Editing a nanobody against an LpdD-like protein from Enterococcus cecorum

The starting design was a nanobody of 123 residues, modelled against a mostly helical face of the LpdD-like chaperone-like domain-containing protein from Enterococcus cecorum. All structures here were predicted by computer, and each edit's effect was calculated from the modelled interface, not measured. Residues are numbered sequentially along each chain, without an antibody numbering scheme.

Target sequence: MKQFSHSIGQLTLTAQLEVVGQDVLIILSGGNVPHIGTISYSGPKVTFQTFAYPSHSGRVHKDGILAETFWPSIQSLCSGNVVILSGFHQDYISPEEIQKVVELAEIVSSKVATYLTENPIAPLKAQYQKK

Starting design: QVQLVESGGGLVQAGGSLRLSCAASGRPVSRLLVAWFRQAPGKEREFVAAVDSYGSTDYADSVKGRFTISRDNAKNTVFLQMNSLKPEDTAVYYCAAVPWTDDVTDPSMYLYWGQGTQVTVSS

In silico complex, binder last:
């Protein structure tokens, strides 16, 4: 699993990248209570979309904004299925710091995009029986 | 940077309706938590309603069933439909935004603010 990180002040966002054949798994995490709050996904016949787990307050997790920020940088580099898991939490985070986390997602997504440009994912074909 | 501009305020008789608009620029409203707050003279700013990036909504108890928040992504605009208005709804209404927060009703958790629009409900 390849790892990409960036920090602004005390805030760090980390992307872990795993290539499974031609498919991609990315885990975005950071802060002092990292977790999995949202599942974002796309594929050859699936438009990018996000599922969010409920939170303690009965609200759904909003971490999918990080994945939505991340996705445009890599979407043309991925031909298979893609899953982006997201979970960021920093205790006492300010609104200005929340904006910095969004900026971190842009920066880290650029690092992943550079890596995938230099290390292209090879396509794979599955064979099916004809009737 | 996000900029927010409110419009649609005015004077209305009790029982009437108004629709407020919050036009955003700089970022899609589909990537923001957008909320309405209001402030009456001599009072603290209070939460009214919010809509998040997933379309989930929250309302203050005092406005539930009377106010509806909605979002139009094509116009990059959030609306507050205010029905059955009461004199106690008289306030300056502010649009506010942040990418997300777990403290939706806390005005200190919002990064971007409009300049406000006056709503006056006469008896």
């Amino acid at each position: 699993m390849k790892q990409f990180s960036h920090s602004i002040g005390q805030l760090t966002l980390t992307a872990q990248l795993e290539v499974v054949g031609q498919d991609v798994l990315i885990i975005l995490s950071g802060g002092n209570v990292p977790h999995i709050g949202t599942i974002s996904y796309s594929g050859p016949k699936v438009t990018f979309q996000t599922f969010a787990y409920p939170s303690h307050s009965g609200r759904v997790h909003k971490d999918g904004i990080l994945a939505e920020t991340f996705w445009p940088s890599i979407q043309s580099l991925c031909s298979g299925n893609v899953v982006i898991l997201s979970g960021f939490h920093q205790d006492y985070i300010s609104p200005e710091e929340i904006q910095k986390v969004v900026e971190l997602a842009e920066i880290v997504s650029s690092k992943v995009a550079t890596y995938l440009t230099e290390n292209p994912i090879a396509p794979l074909k599955a064979q099916y029986q004809k009737k | 940077q996000v900029q927010l501009v409110e419009s649609g305020g005015g004077l209305v008789q009790a029982g009437g309706s108004l629709r407020l608009s919050c036009a955003a620029s700089g970022r899609p409203v589909s990537r923001l938590l957008v909320a309405w707050f209001r402030q009456a003279p001599g009072k603290e700013r209070e939460f009214v309603a919010a809509v998040d990036s997933y379309g989930s909504t929250d309302y203050a108890d005092s406005v539930k069933g009377r106010f509806t928040i909605s979002r139009d992504n094509a116009k990059n605009t959030v609306f507050l439909q205010m029905n059955s208005l009461k004199p106690e709804d008289t306030a300056v209404y502010y649009c506010a935004a942040v990418p997300w927060t777990d403290d939706v009703t806390d005005p200190s958790m919002y990064l971007y603010w409009g300049q406000g629009t006056q709503v006056t409900v006469s008896s």

The binder's CDR3 loop covered a largely hydrophobic patch. Its W100 lay against target K62, I65, L66, I98 and V101, while its V98, P99 and L111 together covered target P95, E96, I98, Q99 and V102. Around this patch, binder R27 and Y112 hydrogen-bonded to target Q99. In CDR2, D52 formed salt bridges with target R59 and K62, and D58 also paired with that arginine. Each mutant was made from, and compared with, the best design so far, called the reference.

The first mutant carried D103S, at a CDR3 aspartate with no consistent contact with the target. Computed binding went up, and this became the reference. The serine made no lasting contact either, so the contacts do not explain the gain, though losing a charge may have changed the loop's behaviour.

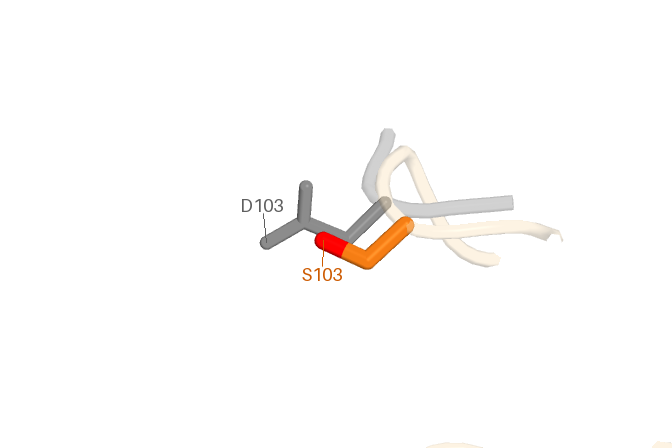
Close-up of D103S, with the old side chain gray and the new one orange; target residues, blue in close-ups, are too distant to be drawn here. Throughout, dashed lines are the polar contacts of just the one model drawn; the description keeps to bonds found in a majority of the models.

P99W put a large aromatic ring in place of the CDR3 proline that rested on target I98 and V102. Predicted affinity was far lower, and the edit was dropped. The mutant could not be placed on the target with confidence, leaving no contacts to interpret. Perhaps the loop, as it then stood, could not accommodate the change.

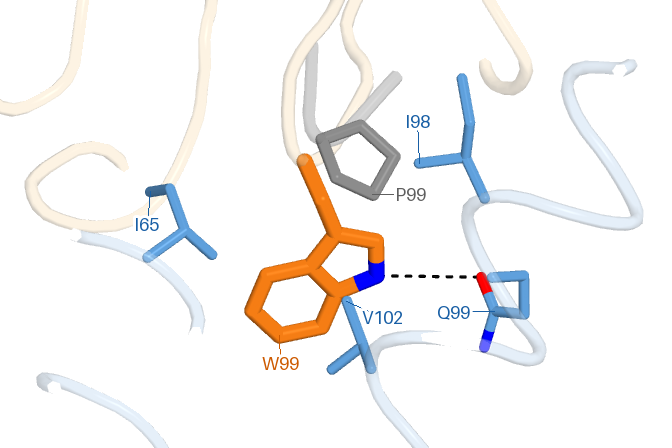
Close-up of P99W with target I65, I98, Q99 and V102.

Y110H and L111F came together in CDR3, where the tyrosine grazed target P95 and the leucine leaned on target E96 and Q99. The predicted effect was strongly negative, so the reference stood. No reliable binding arrangement emerged, and this mutant could not show how much each edit was to blame.

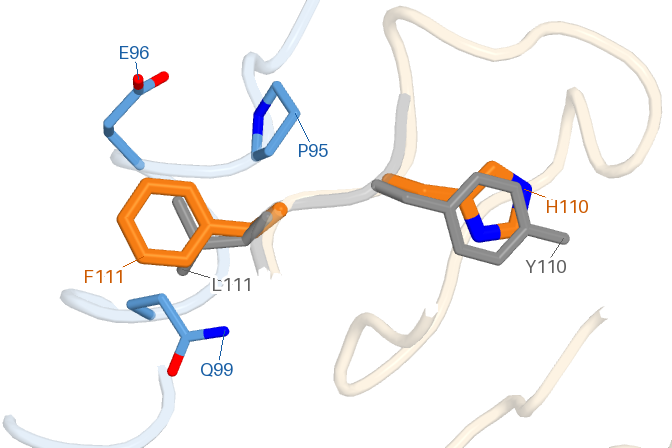
Close-up of Y110H and L111F with target P95, E96 and Q99.

In CDR1, R31L replaced an arginine that hydrogen-bonded to the backbone of target E68. The edit was predicted to be neutral and was not kept. Leucine lay against E68 instead, so in this setting the new packing may have offset the lost bond.

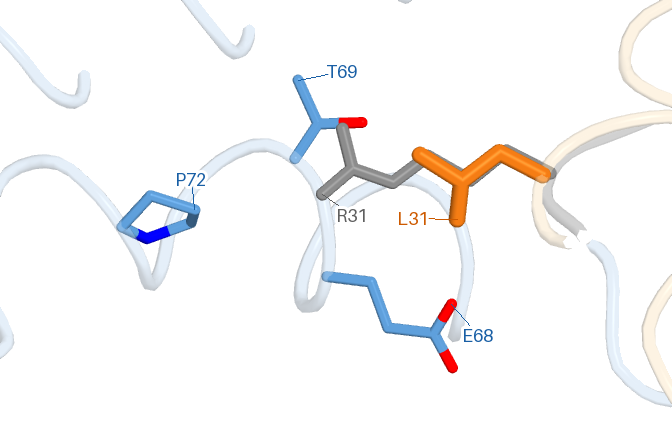
Close-up of R31L with target E68, T69 and P72.

V98I added a carbon to the CDR3 valine that sat against target P95. Predicted affinity was higher, and the edit joined D103S in the reference. The isoleucine still met P95 and also reached the target's I98. It probably filled the hydrophobic patch more completely while keeping valine's branched shape near the backbone.

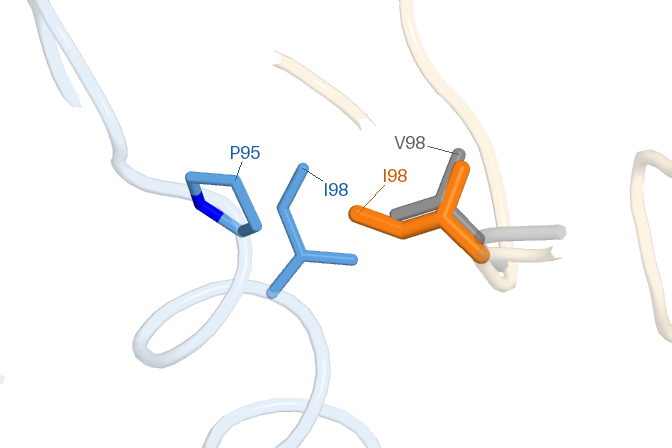
Close-up of binder V98I with target P95 and I98.

P99W was then made on this reference, again replacing a proline in contact with target I98 and V102. Computed binding went up, and the edit was carried forward. Tryptophan kept those contacts and extended to target I65 and Q99, while binder R27 gained a salt bridge with target E106. Only V98I separated this mutant from the earlier P99W mutant, suggesting that the neighbouring isoleucine helped position the loop so that the ring could cover more surface.

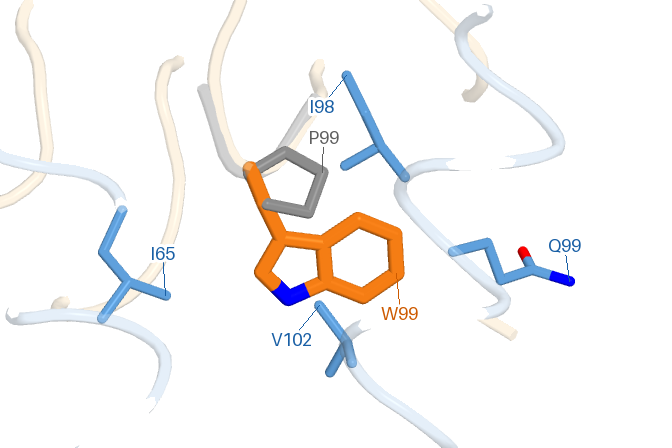
Close-up of P99W beside target I65, I98, Q99 and V102.

Next came L111F alone, at the binder leucine that lay across target P95, E96 and Q99. It was predicted to be deleterious, and leucine stayed. Phenylalanine touched the same residues, and new hydrogen bonds linked binder R31 to target T69 and binder W99 to target Q99. These contacts do not account for the decline, though a flat ring may fit this spot less well.

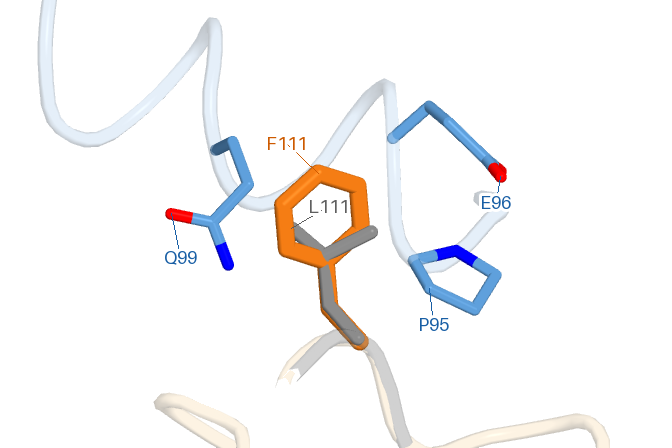
Close-up of L111F with target P95, E96 and Q99.

I98P changed the binder isoleucine that covered target P95 and I98. Computed binding went down sharply, and the reference was unchanged. The mutant's position on the target was uncertain. Proline restricts the backbone and lacks an amide hydrogen, so it may have distorted the loop just ahead of the tryptophans.

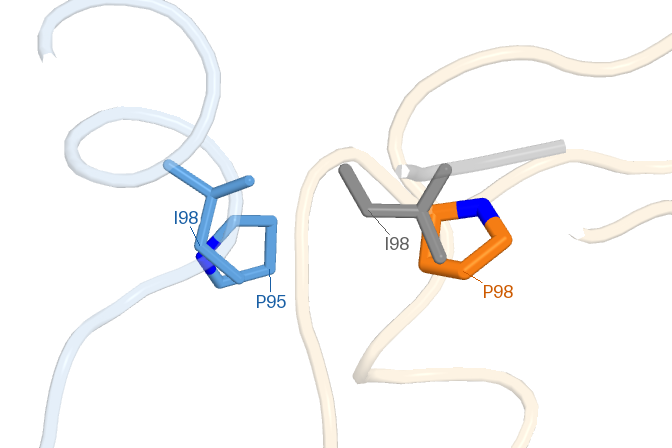
Close-up of binder I98P, laid onto the reference's pose, with target P95 and I98.

W99G removed the binder side chain that spanned target I65, I98, Q99 and V102. Predicted affinity was much lower, so tryptophan was retained. There was no trustworthy model of the bound mutant, but glycine would be expected both to give up the packing and to loosen CDR3.

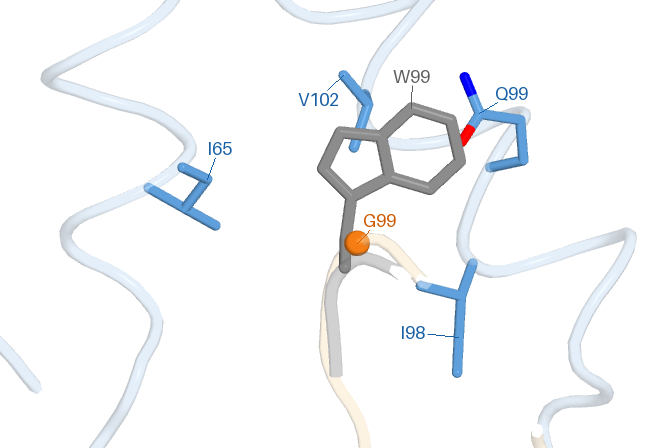
Close-up of W99G with target I65, I98, Q99 and V102.

D52E lengthened a CDR2 aspartate that by now only brushed target H61. Computed binding stayed about level, and the edit was left out. Glutamate lay against target R59, formed a salt bridge with it and hydrogen-bonded to the backbone of target V60. Binder Y54 also gained a hydrogen bond to target E68. Such polar contacts may only have repaid the cost of shedding water and ordering a longer side chain.

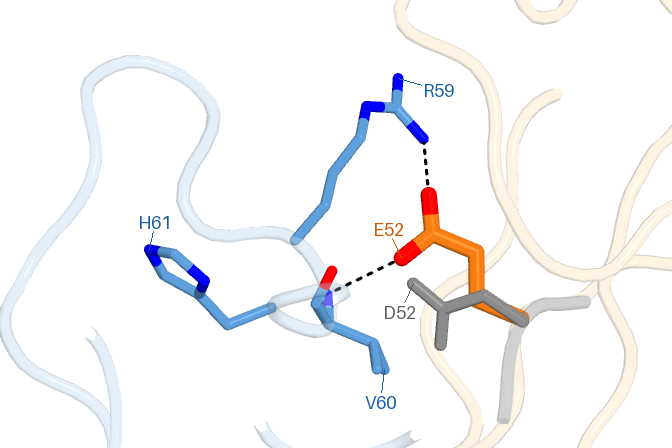
Close-up of D52E with target R59, V60 and H61.

Another mutant paired Y54P in CDR2 with D102E in CDR3. The tyrosine had rested on target H61 and hydrogen-bonded to its backbone, while the aspartate had no regular partner on the target. The pair was predicted to be neutral and was not adopted. Proline lost the tyrosine's contacts, and glutamate just reached target H89. The H61 contacts may have mattered little, or the edits may have offset each other.

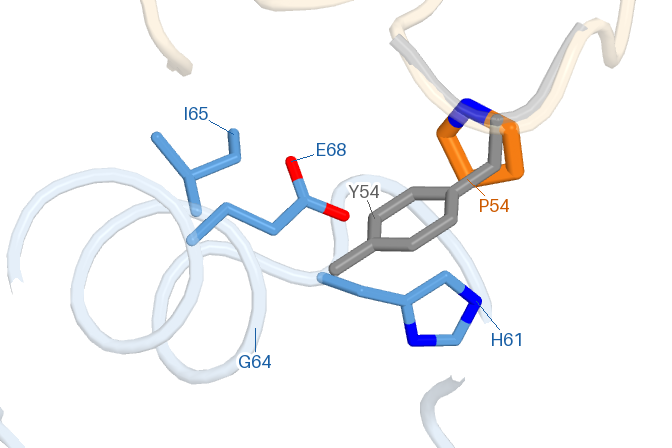
Close-up of Y54P with target H61, G64, I65 and E68.

L111I moved the branch point of the binder leucine touching target P95, E96 and Q99. The predicted effect was negative, and the reference held. Isoleucine kept P95 and Q99 but lost E96, while binder M109 settled against target P95. Together with L111F, this suggested that the site favored leucine's particular shape, and that being hydrophobic was not enough.

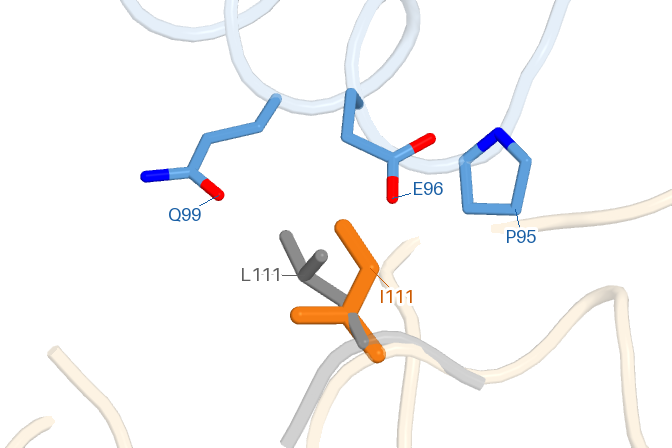
Close-up of L111I with target P95, E96 and Q99.

S53R in CDR2 and M109R in CDR3 replaced residues in faint contact with target I65 and P95, respectively. The pair was predicted to be beneficial and became the reference. Binder R53 lay along target I65 and formed a salt bridge with target E68. Binder R109 pressed against target P95 and hydrogen-bonded to the backbone of target I93. Arginine plausibly suited both sites because its long stem can pack while its charged tip reaches a polar partner, but neither edit was tested alone.

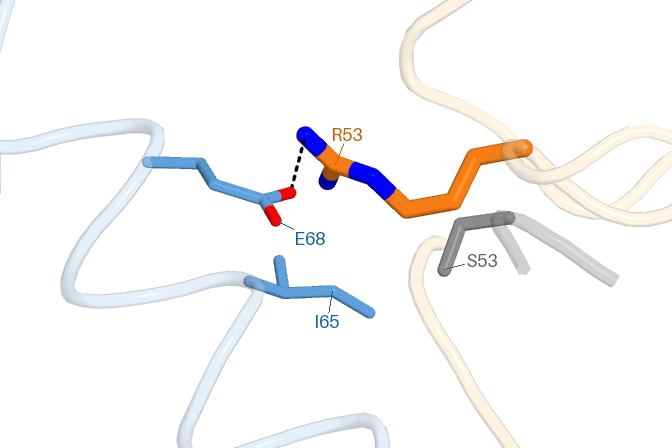
Close-up of S53R with target I65 and E68.

R53K and R109A then changed both arginines, the first engaged with target I65 and E68, the second with target I93 and P95. Computed binding went down, and the arginines stayed. Lysine preserved the packing and the salt bridge, whereas alanine lost the backbone bond and scarcely reached P95. That points toward binder position 109, although the lysine may also have contributed.

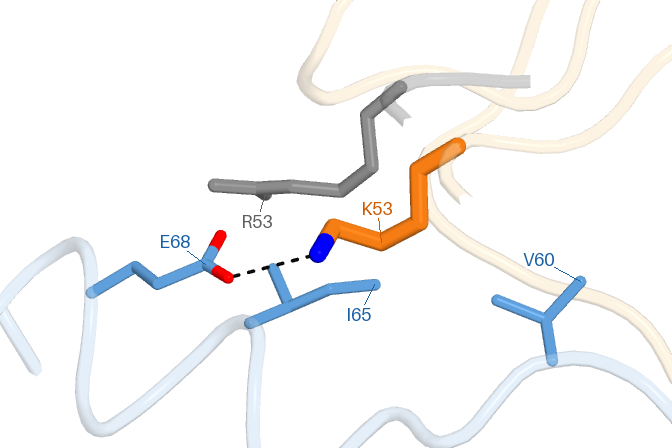
Close-up of R53K with target V60, I65 and E68.

R31L was tried on this reference too, where the binder's arginine had no persistent contact with the target. Predicted affinity was lower, and the edit was discarded. The leucine and binder W99 both gained contact with target I65, but binder W100 lost target L66. The added packing at the edge may have shifted the central tryptophan, a loss not seen with the earlier R31L.

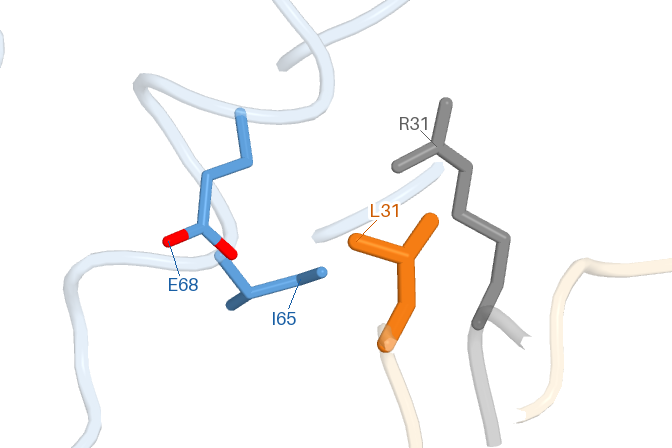
Close-up of R31L with target I65 and E68.

R109E reversed the charge of the binder arginine that bonded to the backbone of target I93 and lay on target P95. The predicted effect was strongly negative, and arginine remained. Glutamate lost the bond and only skimmed P95. Binder I98 also lost target I98, and binder W100 lost target L66. A charged glutamate cannot donate a hydrogen bond to a backbone carbonyl, and losing that anchor may have unseated the hydrophobic part of the loop.

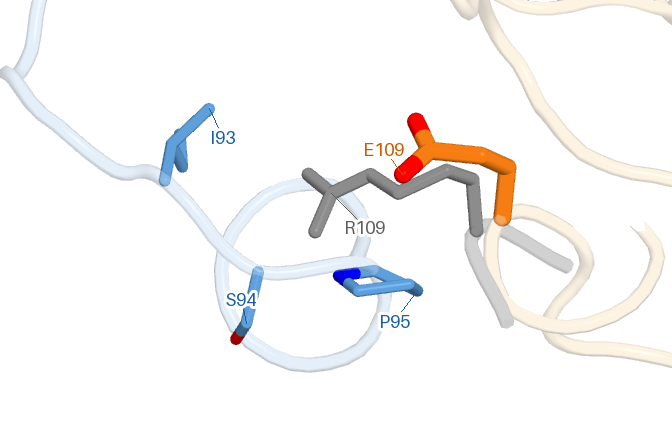
Close-up of R109E with target I93, S94 and P95.

The best design overall carried S53R, V98I, P99W, D103S and M109R. Its predicted affinity was far higher than the starting design's, and its interface was modelled with confidence.

Final design: QVQLVESGGGLVQAGGSLRLSCAASGRPVSRLLVAWFRQAPGKEREFVAAVDRYGSTDYADSVKGRFTISRDNAKNTVFLQMNSLKPEDTAVYYCAAIWWTDSVTDPSRYLYWGQGTQVTVSS

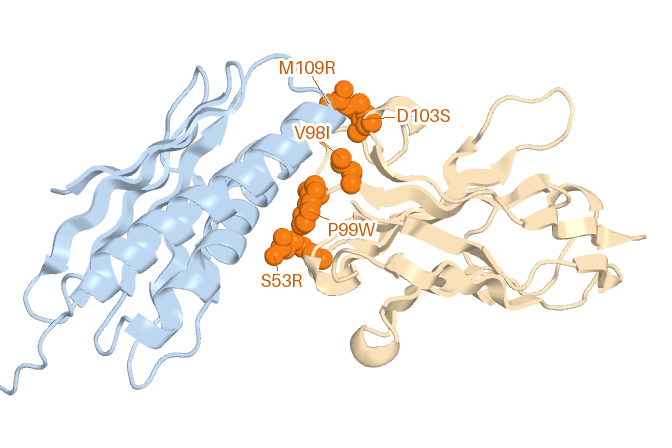
The whole final complex, with the target pale blue, the binder pale orange and the side chains that differ from the start as orange spheres.

Against this target, the predictions favored a bulky hydrophobic stretch in CDR3: isoleucine at binder position 98 over target P95 and I98, tryptophan at 99 over target I98 and V102, and the unedited W100 reaching from target K62, I65 and L66 across to I98, V101 and V102. At binder position 111 they favored leucine, lying across target P95, E96 and Q99. Around that core they favored long, positively charged side chains, with binder R53 paired to target E68, R27 to target E106, and R109 to the backbone of target I93. Binder Y54 and Y112 added hydrogen bonds to target E68 and Q99, respectively.

In the binder, the predictions argued against proline at 98, glycine at 99, tryptophan at 99 while 98 was still valine, phenylalanine or isoleucine at 111, leucine at 31 in the final setting, and a negative charge at 109.